Target, a winged helix-turn-helix domain-containing protein from Nocardioides: MTRSVSASRVATLVGEFDRSPAYAGLADALVLLIGDGRIALDTRLPSERVLTEALGVSRTTVTRAYTALREAGYAEARRGSGTFTRVPGGPARAHDRALLPRPGDDEAIDLNCAAPS

Starting minibinder: SEAARRYGAIVEARLSTLEDPGLSNAEKARRLLQVAREAKRLQRVIRRMPRPTQQDLLNYPFLTVQVRYLRRRIKRLRRRARREARAAA

Folding the sequences together gives this model.
Amino acid sequence: MTRSVSASRVATLVGEFDRSPAYAGLADALVLLIGDGRIALDTRLPSERVLTEALGVSRTTVTRAYTALREAGYAEARRGSGTFTRVPGGPARAHDRALLPRPGDDEAIDLNCAAPS
Amino acid sequence: SEAARRYGAIVEARLSTLEDPGLSNAEKARRLLQVAREAKRLQRVIRRMPRPTQQDLLNYPFLTVQVRYLRRRIKRLRRRARREARAAA
């Protein structure tokens, strides 16, 4: 049994997001849904095309947001099956506390690293 | 754990504030600022824990994303509140 979430549900859950730049705001919103438990781990995300239509943003925005999730470890493409939610470092990658981002150094921690900041 | 409970409380406070249609933009901004402050405090707590759980370590980067999201959202809410105040004057 494969868990999935619809594009309309994602659009509802995301709500308003920062558009400066839009792909980074969307990526952060999606990560928060995972961290909030609103989208469970190992859940199939909607296709980029269908989510684009549901959100009413550019296809490039959604494509770049999904790329940011994959590069940061919050999503993984499965051949023939779509894109699934994950957490960085997998199930057993808890590491030294010294590697954690410092509170207040928010500009040093960007999930997609490519966002202008 | 206590850190995990606090993480859940931060999430709930953010969501309930954003989803409450009865709060003005200024009220939402004030409440979300406190949520962001609590998220930063929890990060410091987790960094100082002698034995953080795997869940605490998994939650930590989400707190960073929450703080970044909240800063941007508070900025927008304050901008809207200022426009509303000027329009009412």

At the outset, the binder's third helix lays F62, V65, Q66 and Y69 across a largely nonpolar patch formed by target V31, L32, I34, G35, Y74 and V87. Arginines further along that helix pair with target E16, D18 and D28. The first helix meets target G35 and D36, while the second helix and the following loop reach target R97 to P103.

All structures and binding outcomes here are computed predictions, with no affinity measurements behind them. Residues belong to the binder unless marked as the target's.

## Trial 1

If R47->F, R48->Y and L58->I are introduced, the predicted verdict for binding is no real change, so the starting design stays. F47 lies against target L100, R102 and P103, giving up the arginine's hydrogen bonds but also its like-charge encounter with target R102. These effects may cancel. Y48 stays peripheral, and I58 only grazes target V87.

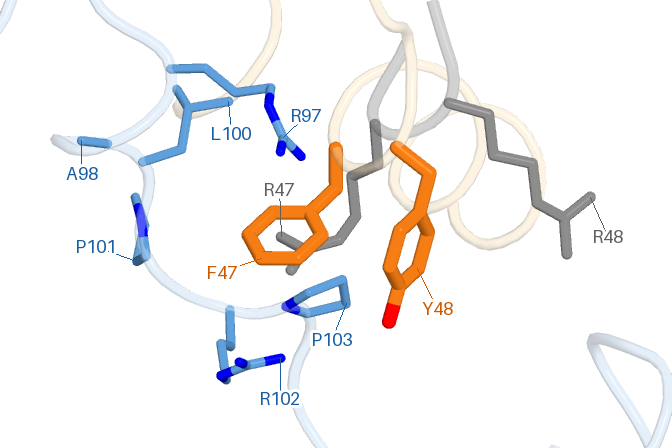
R47->F and R48->Y near target R97 and L100 to P103, with old side chains gray, new ones orange and target residues blue. Dashes in these pictures mark polar contacts in a single prediction; the text follows the consensus of the predictions, so the two can differ.

## Trial 2

With L15->I, K40->L and Y69->W, the modelled complex seems just as tightly bound, and none is kept. I15 settles against target R38, L40 reaches target D106 and I109, and W69 covers target D28 as well as L32. Lost salt bridges, from R72 to target D28 and R73 to target E16, may offset the added packing.

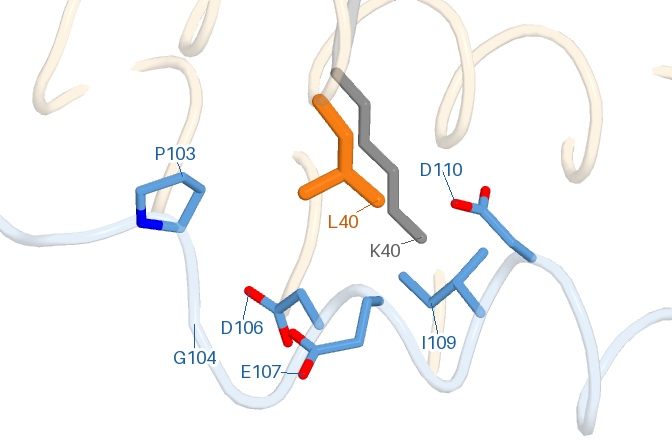
K40->L beside target P103, D106 and I109.

## Trial 3

The R68->W and R80->Y variant loses a great deal of predicted affinity and is dropped. The arginines form salt bridges with target D28 and E16, whereas W68 only brushes the former and Y80 finds no steady partner. The binder also shifts. Aromatic rings seem poor replacements for these charge pairs, though the two effects cannot be separated.

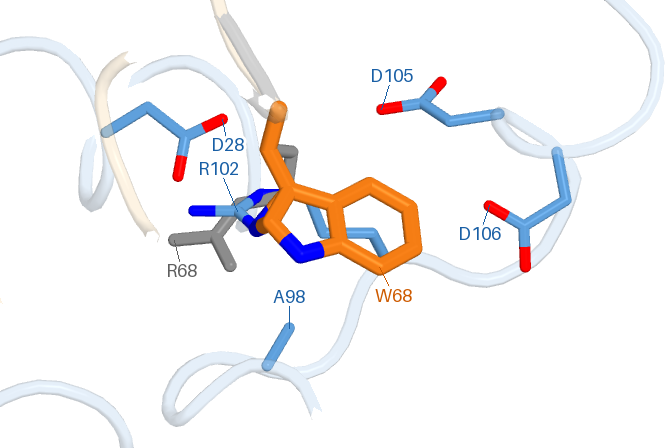
R68->W near target D28, with the old binder laid onto the new pose.

## Trial 4

Once Q54->V and P61->W are made, the binder is expected to grip about as tightly as the best design so far, which stays unchanged. V54 meets target H95, and W61 spreads over target P88 and L99 to P101, while F62 leaves target V87. Covering more of this flank brings no evident net benefit.

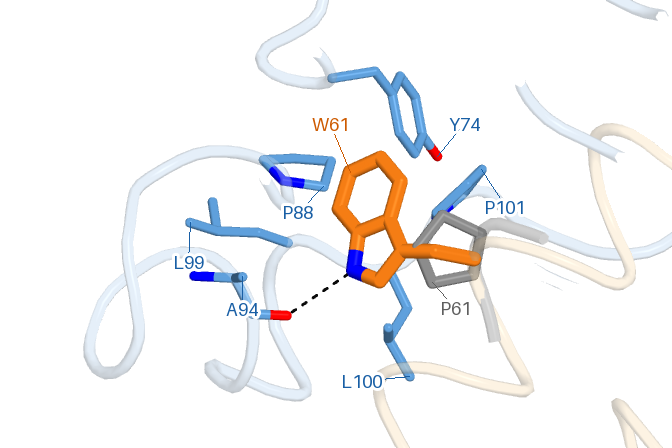
P61->W among target Y74, P88 and L99 to P101.

## Trial 5

Combining R47->D, P52->D and V65->M is predicted to strongly disfavor binding, and the set is discarded. The short D47 keeps none of the arginine's hydrogen bonds to target R97, L100 and P101, and D52 loses the proline's contact with target R97. In the shifted pose, M65 touches target D28 and V31 but not L32. Any of these could contribute.

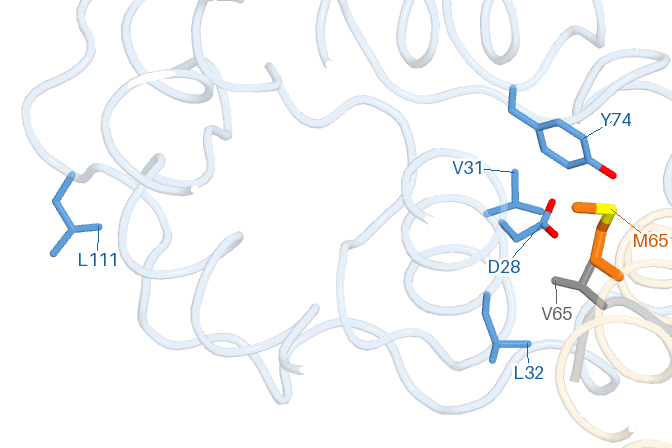
V65->M beside target D28, V31 and L32.

## Trial 6

If V11->A, R44->K and R80->K are introduced, the computed verdict is impaired binding, so the starting design remains. Alanine hardly reaches target D36, where valine rests, and K44 lets go of target P103. K80 preserves the salt bridge to target E16. As the binder moves, Q43 and R47 also leave target P103, and M49 loses its backbone hydrogen bond to target R97.

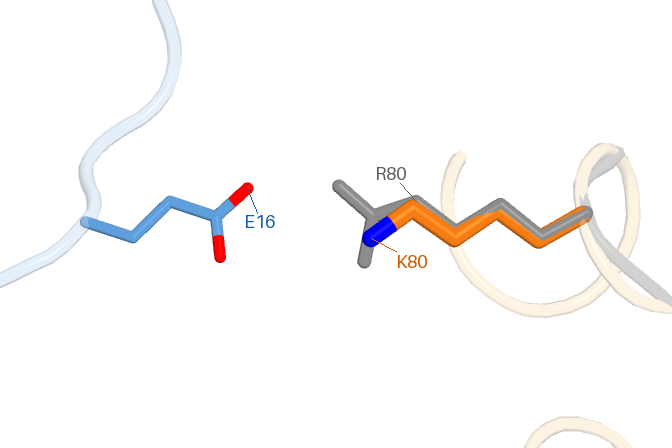
R80->K near target E16, with the old binder laid onto the new pose.

## Trial 7

With A39->V, T53->S and Q54->E, the modelled complex seems more tightly bound, and this becomes the best design so far. Positions 39 and 53 have no steady target contact before or after, and E54 only skims target R93, so the contacts do not explain the gain. Q43, R47 and M49 lose the same contacts as in trial 6, suggesting that those are dispensable.

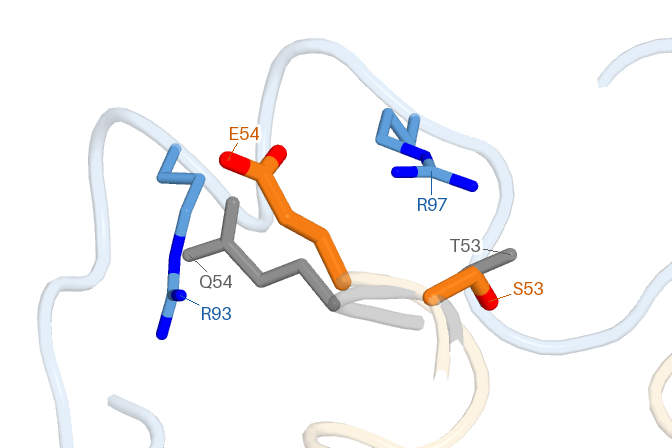
Q54->E and T53->S near target R93 and R97, with the old binder laid onto the new pose.

## Trial 8

The A9->L, R68->H and R72->L variant suffers a large loss of predicted affinity and is rejected. It cannot be placed on the target with confidence, so its contacts are unknown. Since A9 lies outside the interface, the likelier cause is removal of the arginines that pair with target D28 and D18. Leucine is uncharged, and histidine mostly so.

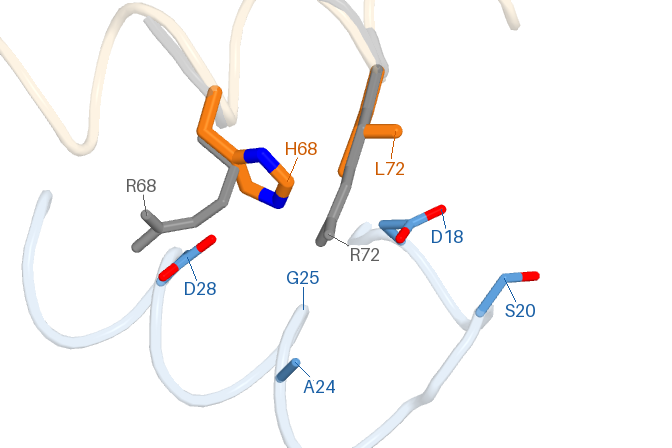
R72->L and R68->H near target D18 and D28, with the variant laid onto the earlier design's pose.

## Trial 9

Once A36->L and P61->Q are made, the binder is expected to grip more tightly than the best design so far, and both are carried forward. Neither new side chain steadily touches the target, so the benefit may be indirect. The pose changes: L15 meets target R38, L58 meets target P88, and Y7 moves its hydrogen bond from target G35 to D36, although F62 leaves target I34 and V87.

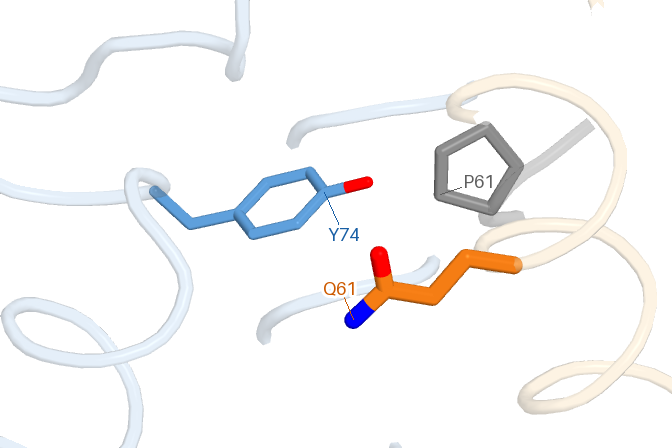
P61->Q near target Y74.

## Trial 10

Together, E19->R, Q55->R and V65->A strongly disfavor binding in the prediction and are not kept. R19 turns a salt bridge with target R38 into a meeting of like charges. A65 touches only target V31, whereas valine also spans target D28 and L32. Position 55 remains without a partner. Repulsion and thinner packing are both plausible causes.

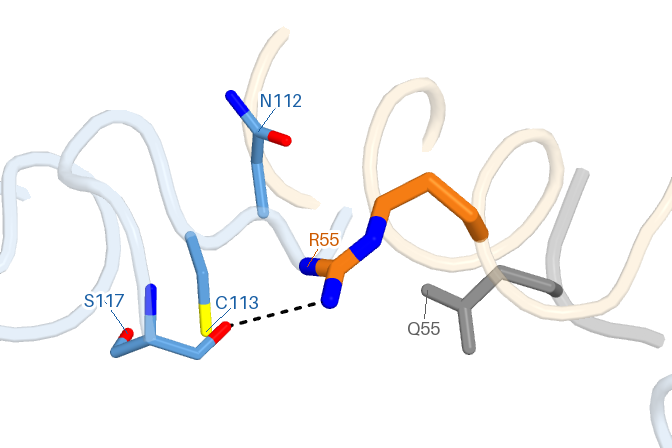
Q55->R with target N112, C113 and S117, the old binder laid onto the new pose.

## Trial 11

If Y7->R, N59->L and R73->K are introduced, the predicted verdict is severe impairment, and the set is dropped. No reliable pose emerges. Beforehand, Y7 hydrogen-bonds to target D36, N59 rests on target L99 and R73 pairs with target E16. Lysine preserves the charge, which casts more suspicion on the other two substitutions.

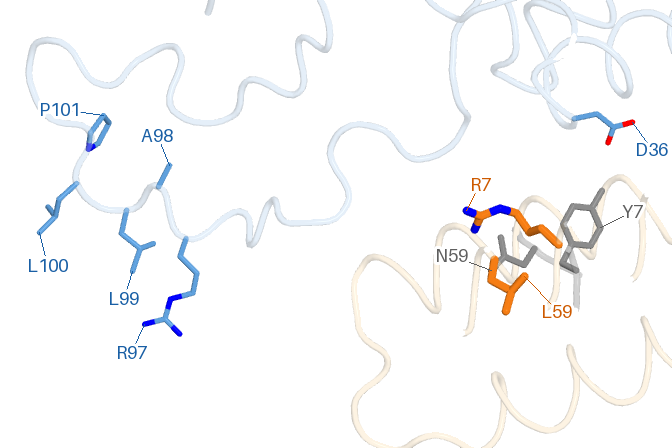
Y7->R and N59->L near target D36 and L99.

## Trial 12

With L15->I, R47->E and Q66->M, the modelled complex seems more tightly bound, giving a new best design so far. I15 lies against target D36 as well as R38. M66 keeps glutamine's contact with target L32 but offers it a nonpolar partner, and position 47 is off the interface before and after. Y7 returns to the backbone of target G35, L58 to target V87 and F62 to target I34. No single substitution can take the credit.

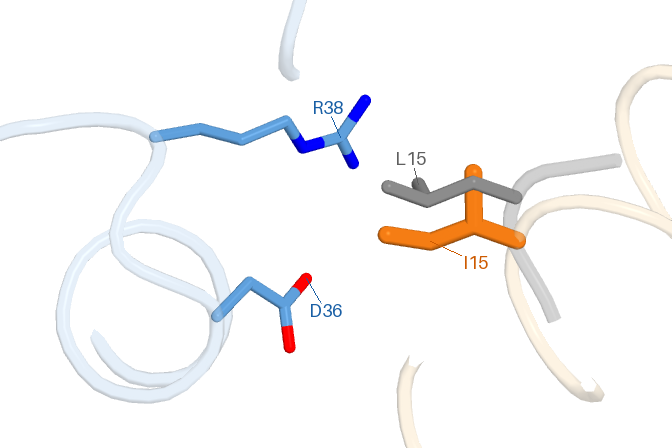
L15->I beside target D36 and R38.

## Trial 13

The A4->G, I15->Q and R73->K variant loses much of its predicted affinity and is set aside. Polar Q15 gives up isoleucine's fit against target D36 and R38. The links from Y7 to target G35, E19 to target R38 and R76 to target E16 also break, while K73 keeps its salt bridge. Glycine may additionally destabilize the first helix.

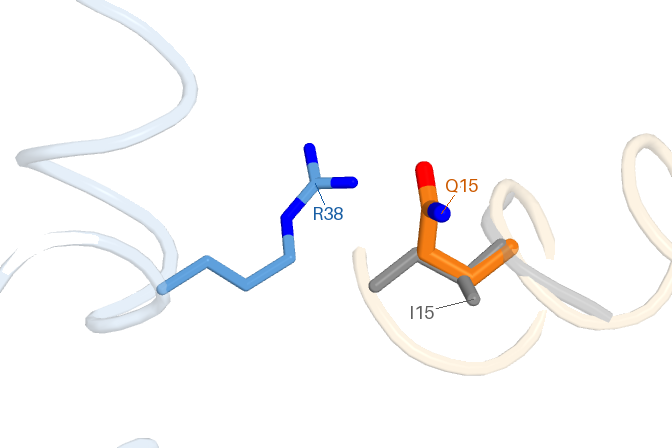
I15->Q near target R38, with the old binder laid onto the new pose.

## Trial 14

Once Y7->V and E19->K are made, the binder is expected to grip far more loosely than the best design so far, so neither is kept. V7 has no hydroxyl for the backbone of target G35 and touches target L99 instead. K19 forfeits the salt bridge with target R38, and F62 slips off target I34 and Y74. The first helix's polar contacts may therefore help position the third.

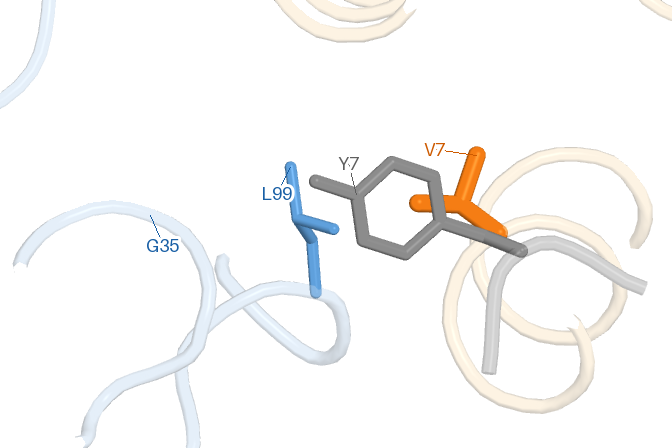
Y7->V near target G35 and L99.

## Trial 15

Combining V65->I, R72->Q and R80->N has a roughly neutral influence on predicted binding, and the set is not adopted. I65 covers target D28, V31 and L32 just as valine does. Q72 still touches target D18, but salt bridges from positions 72 and 76 to that residue vanish, as does the one from position 80 to target E16. Either these outer pairs matter little or isoleucine compensates.

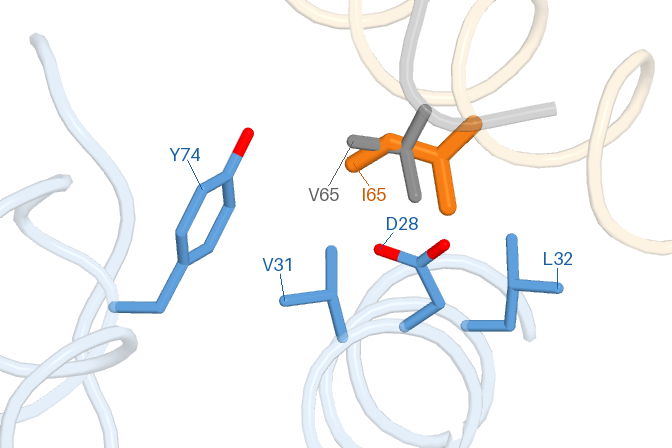
V65->I beside target D28, V31, L32 and Y74.

## Trial 16

If I15->L and L58->W are introduced, the computed verdict is a large impairment, and both are rejected. L15 retains target R38 but loses target D36, while bulky W58 sits on target P88 and G89 instead of V87. Y7 leaves target G35 and F62 leaves target I34. This undoes much of the rearrangement in trial 12, and either substitution could be responsible.

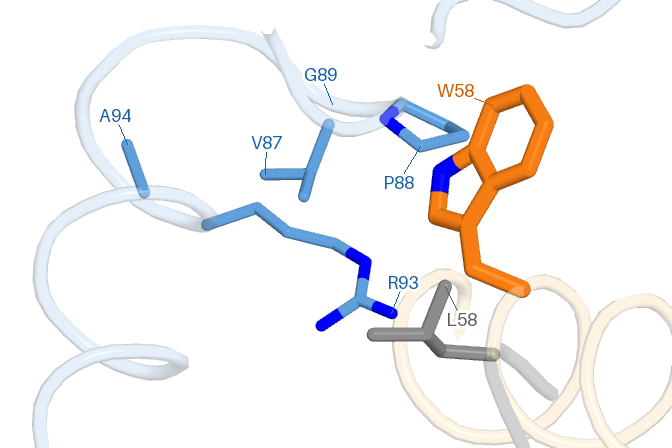
L58->W near target V87, P88 and G89.

## Trial 17

With I15->R, E54->Q and Q61->L, the modelled complex seems about as tightly bound, so nothing is carried forward. R15 rests against target R38 despite their like charges, perhaps through its long nonpolar stem, but loses target D36. Q54 gains a hydrogen bond to the backbone of target G89 and L61 contacts target P88, possibly making up the difference.

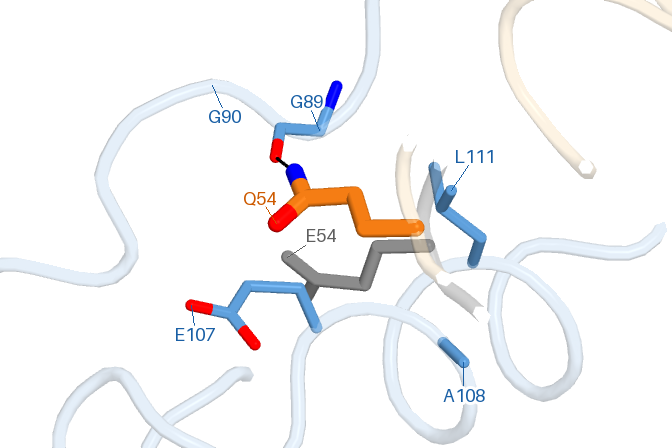
E54->Q near target G89 and G90, with the old binder laid onto the new pose.

## Trial 18

The E54->A, Q61->L and R73->K variant roughly keeps its predicted affinity and does not replace the best design so far. Position 54 has no steady partner either way, L61 again meets target P88, and K73 maintains the salt bridge to target E16. This tolerance suggests that R73->K is not the main cause of the losses in trials 11 and 13.

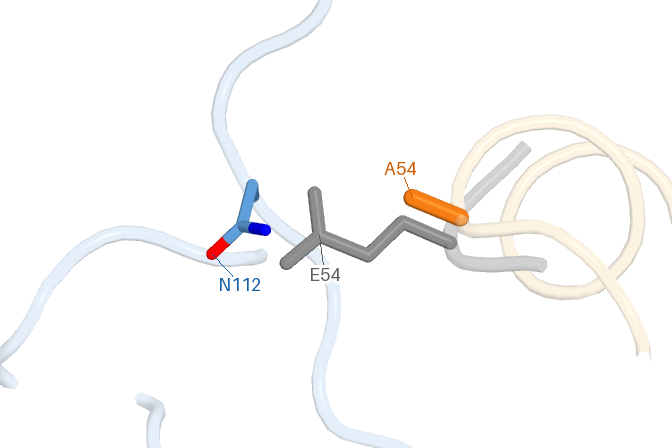
E54->A with target N112, the old binder laid onto the new pose.

## The overall best design

The design from trial 12 is the overall best and is predicted to bind far better than the start. It carries L15->I, A36->L, A39->V, R47->E, T53->S, Q54->E, P61->Q and Q66->M.

Final sequence: SEAARRYGAIVEARISTLEDPGLSNAEKARRLLQVLREVKRLQRVIERMPRPSEQDLLNYQFLTVMVRYLRRRIKRLRRRARREARAAA

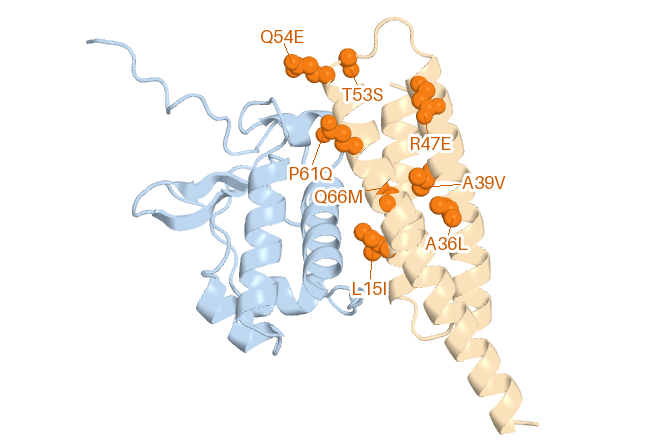
The final complex, with the target pale blue, the binder pale orange and side chains that differ from the start as orange spheres.

## What this target wants

Every trial changes several residues, so preferences at single positions are inferences. The predictions favor a nonpolar face on the third helix: L58 on target V87, aromatic F62 across target V31, I34, G35 and Y74, and M66 and Y69 on target L32. Position 65 suits a branched valine or isoleucine, while alanine and methionine both lose target L32 and appear in much poorer variants.

Beside that face, they favor positive side chains opposite target E16, D18 and D28. Both variants lacking R68 fare much worse, whereas lysine is tolerated at 73, and neutral polar residues at 72 and 80 are tolerated alongside I65.

On the first helix, they favor Y7 for its hydrogen bond, V11 and R14 against target D36, I15 across target D36 and R38, and an acid at 19 for target R38. Positions 54 and 61 accept varied side chains, and contacts with target R97 to P103 appear optional. The predictions argue against a positive charge at 19, replacing Y7 or R68, glutamine at 15 and tryptophan at 58.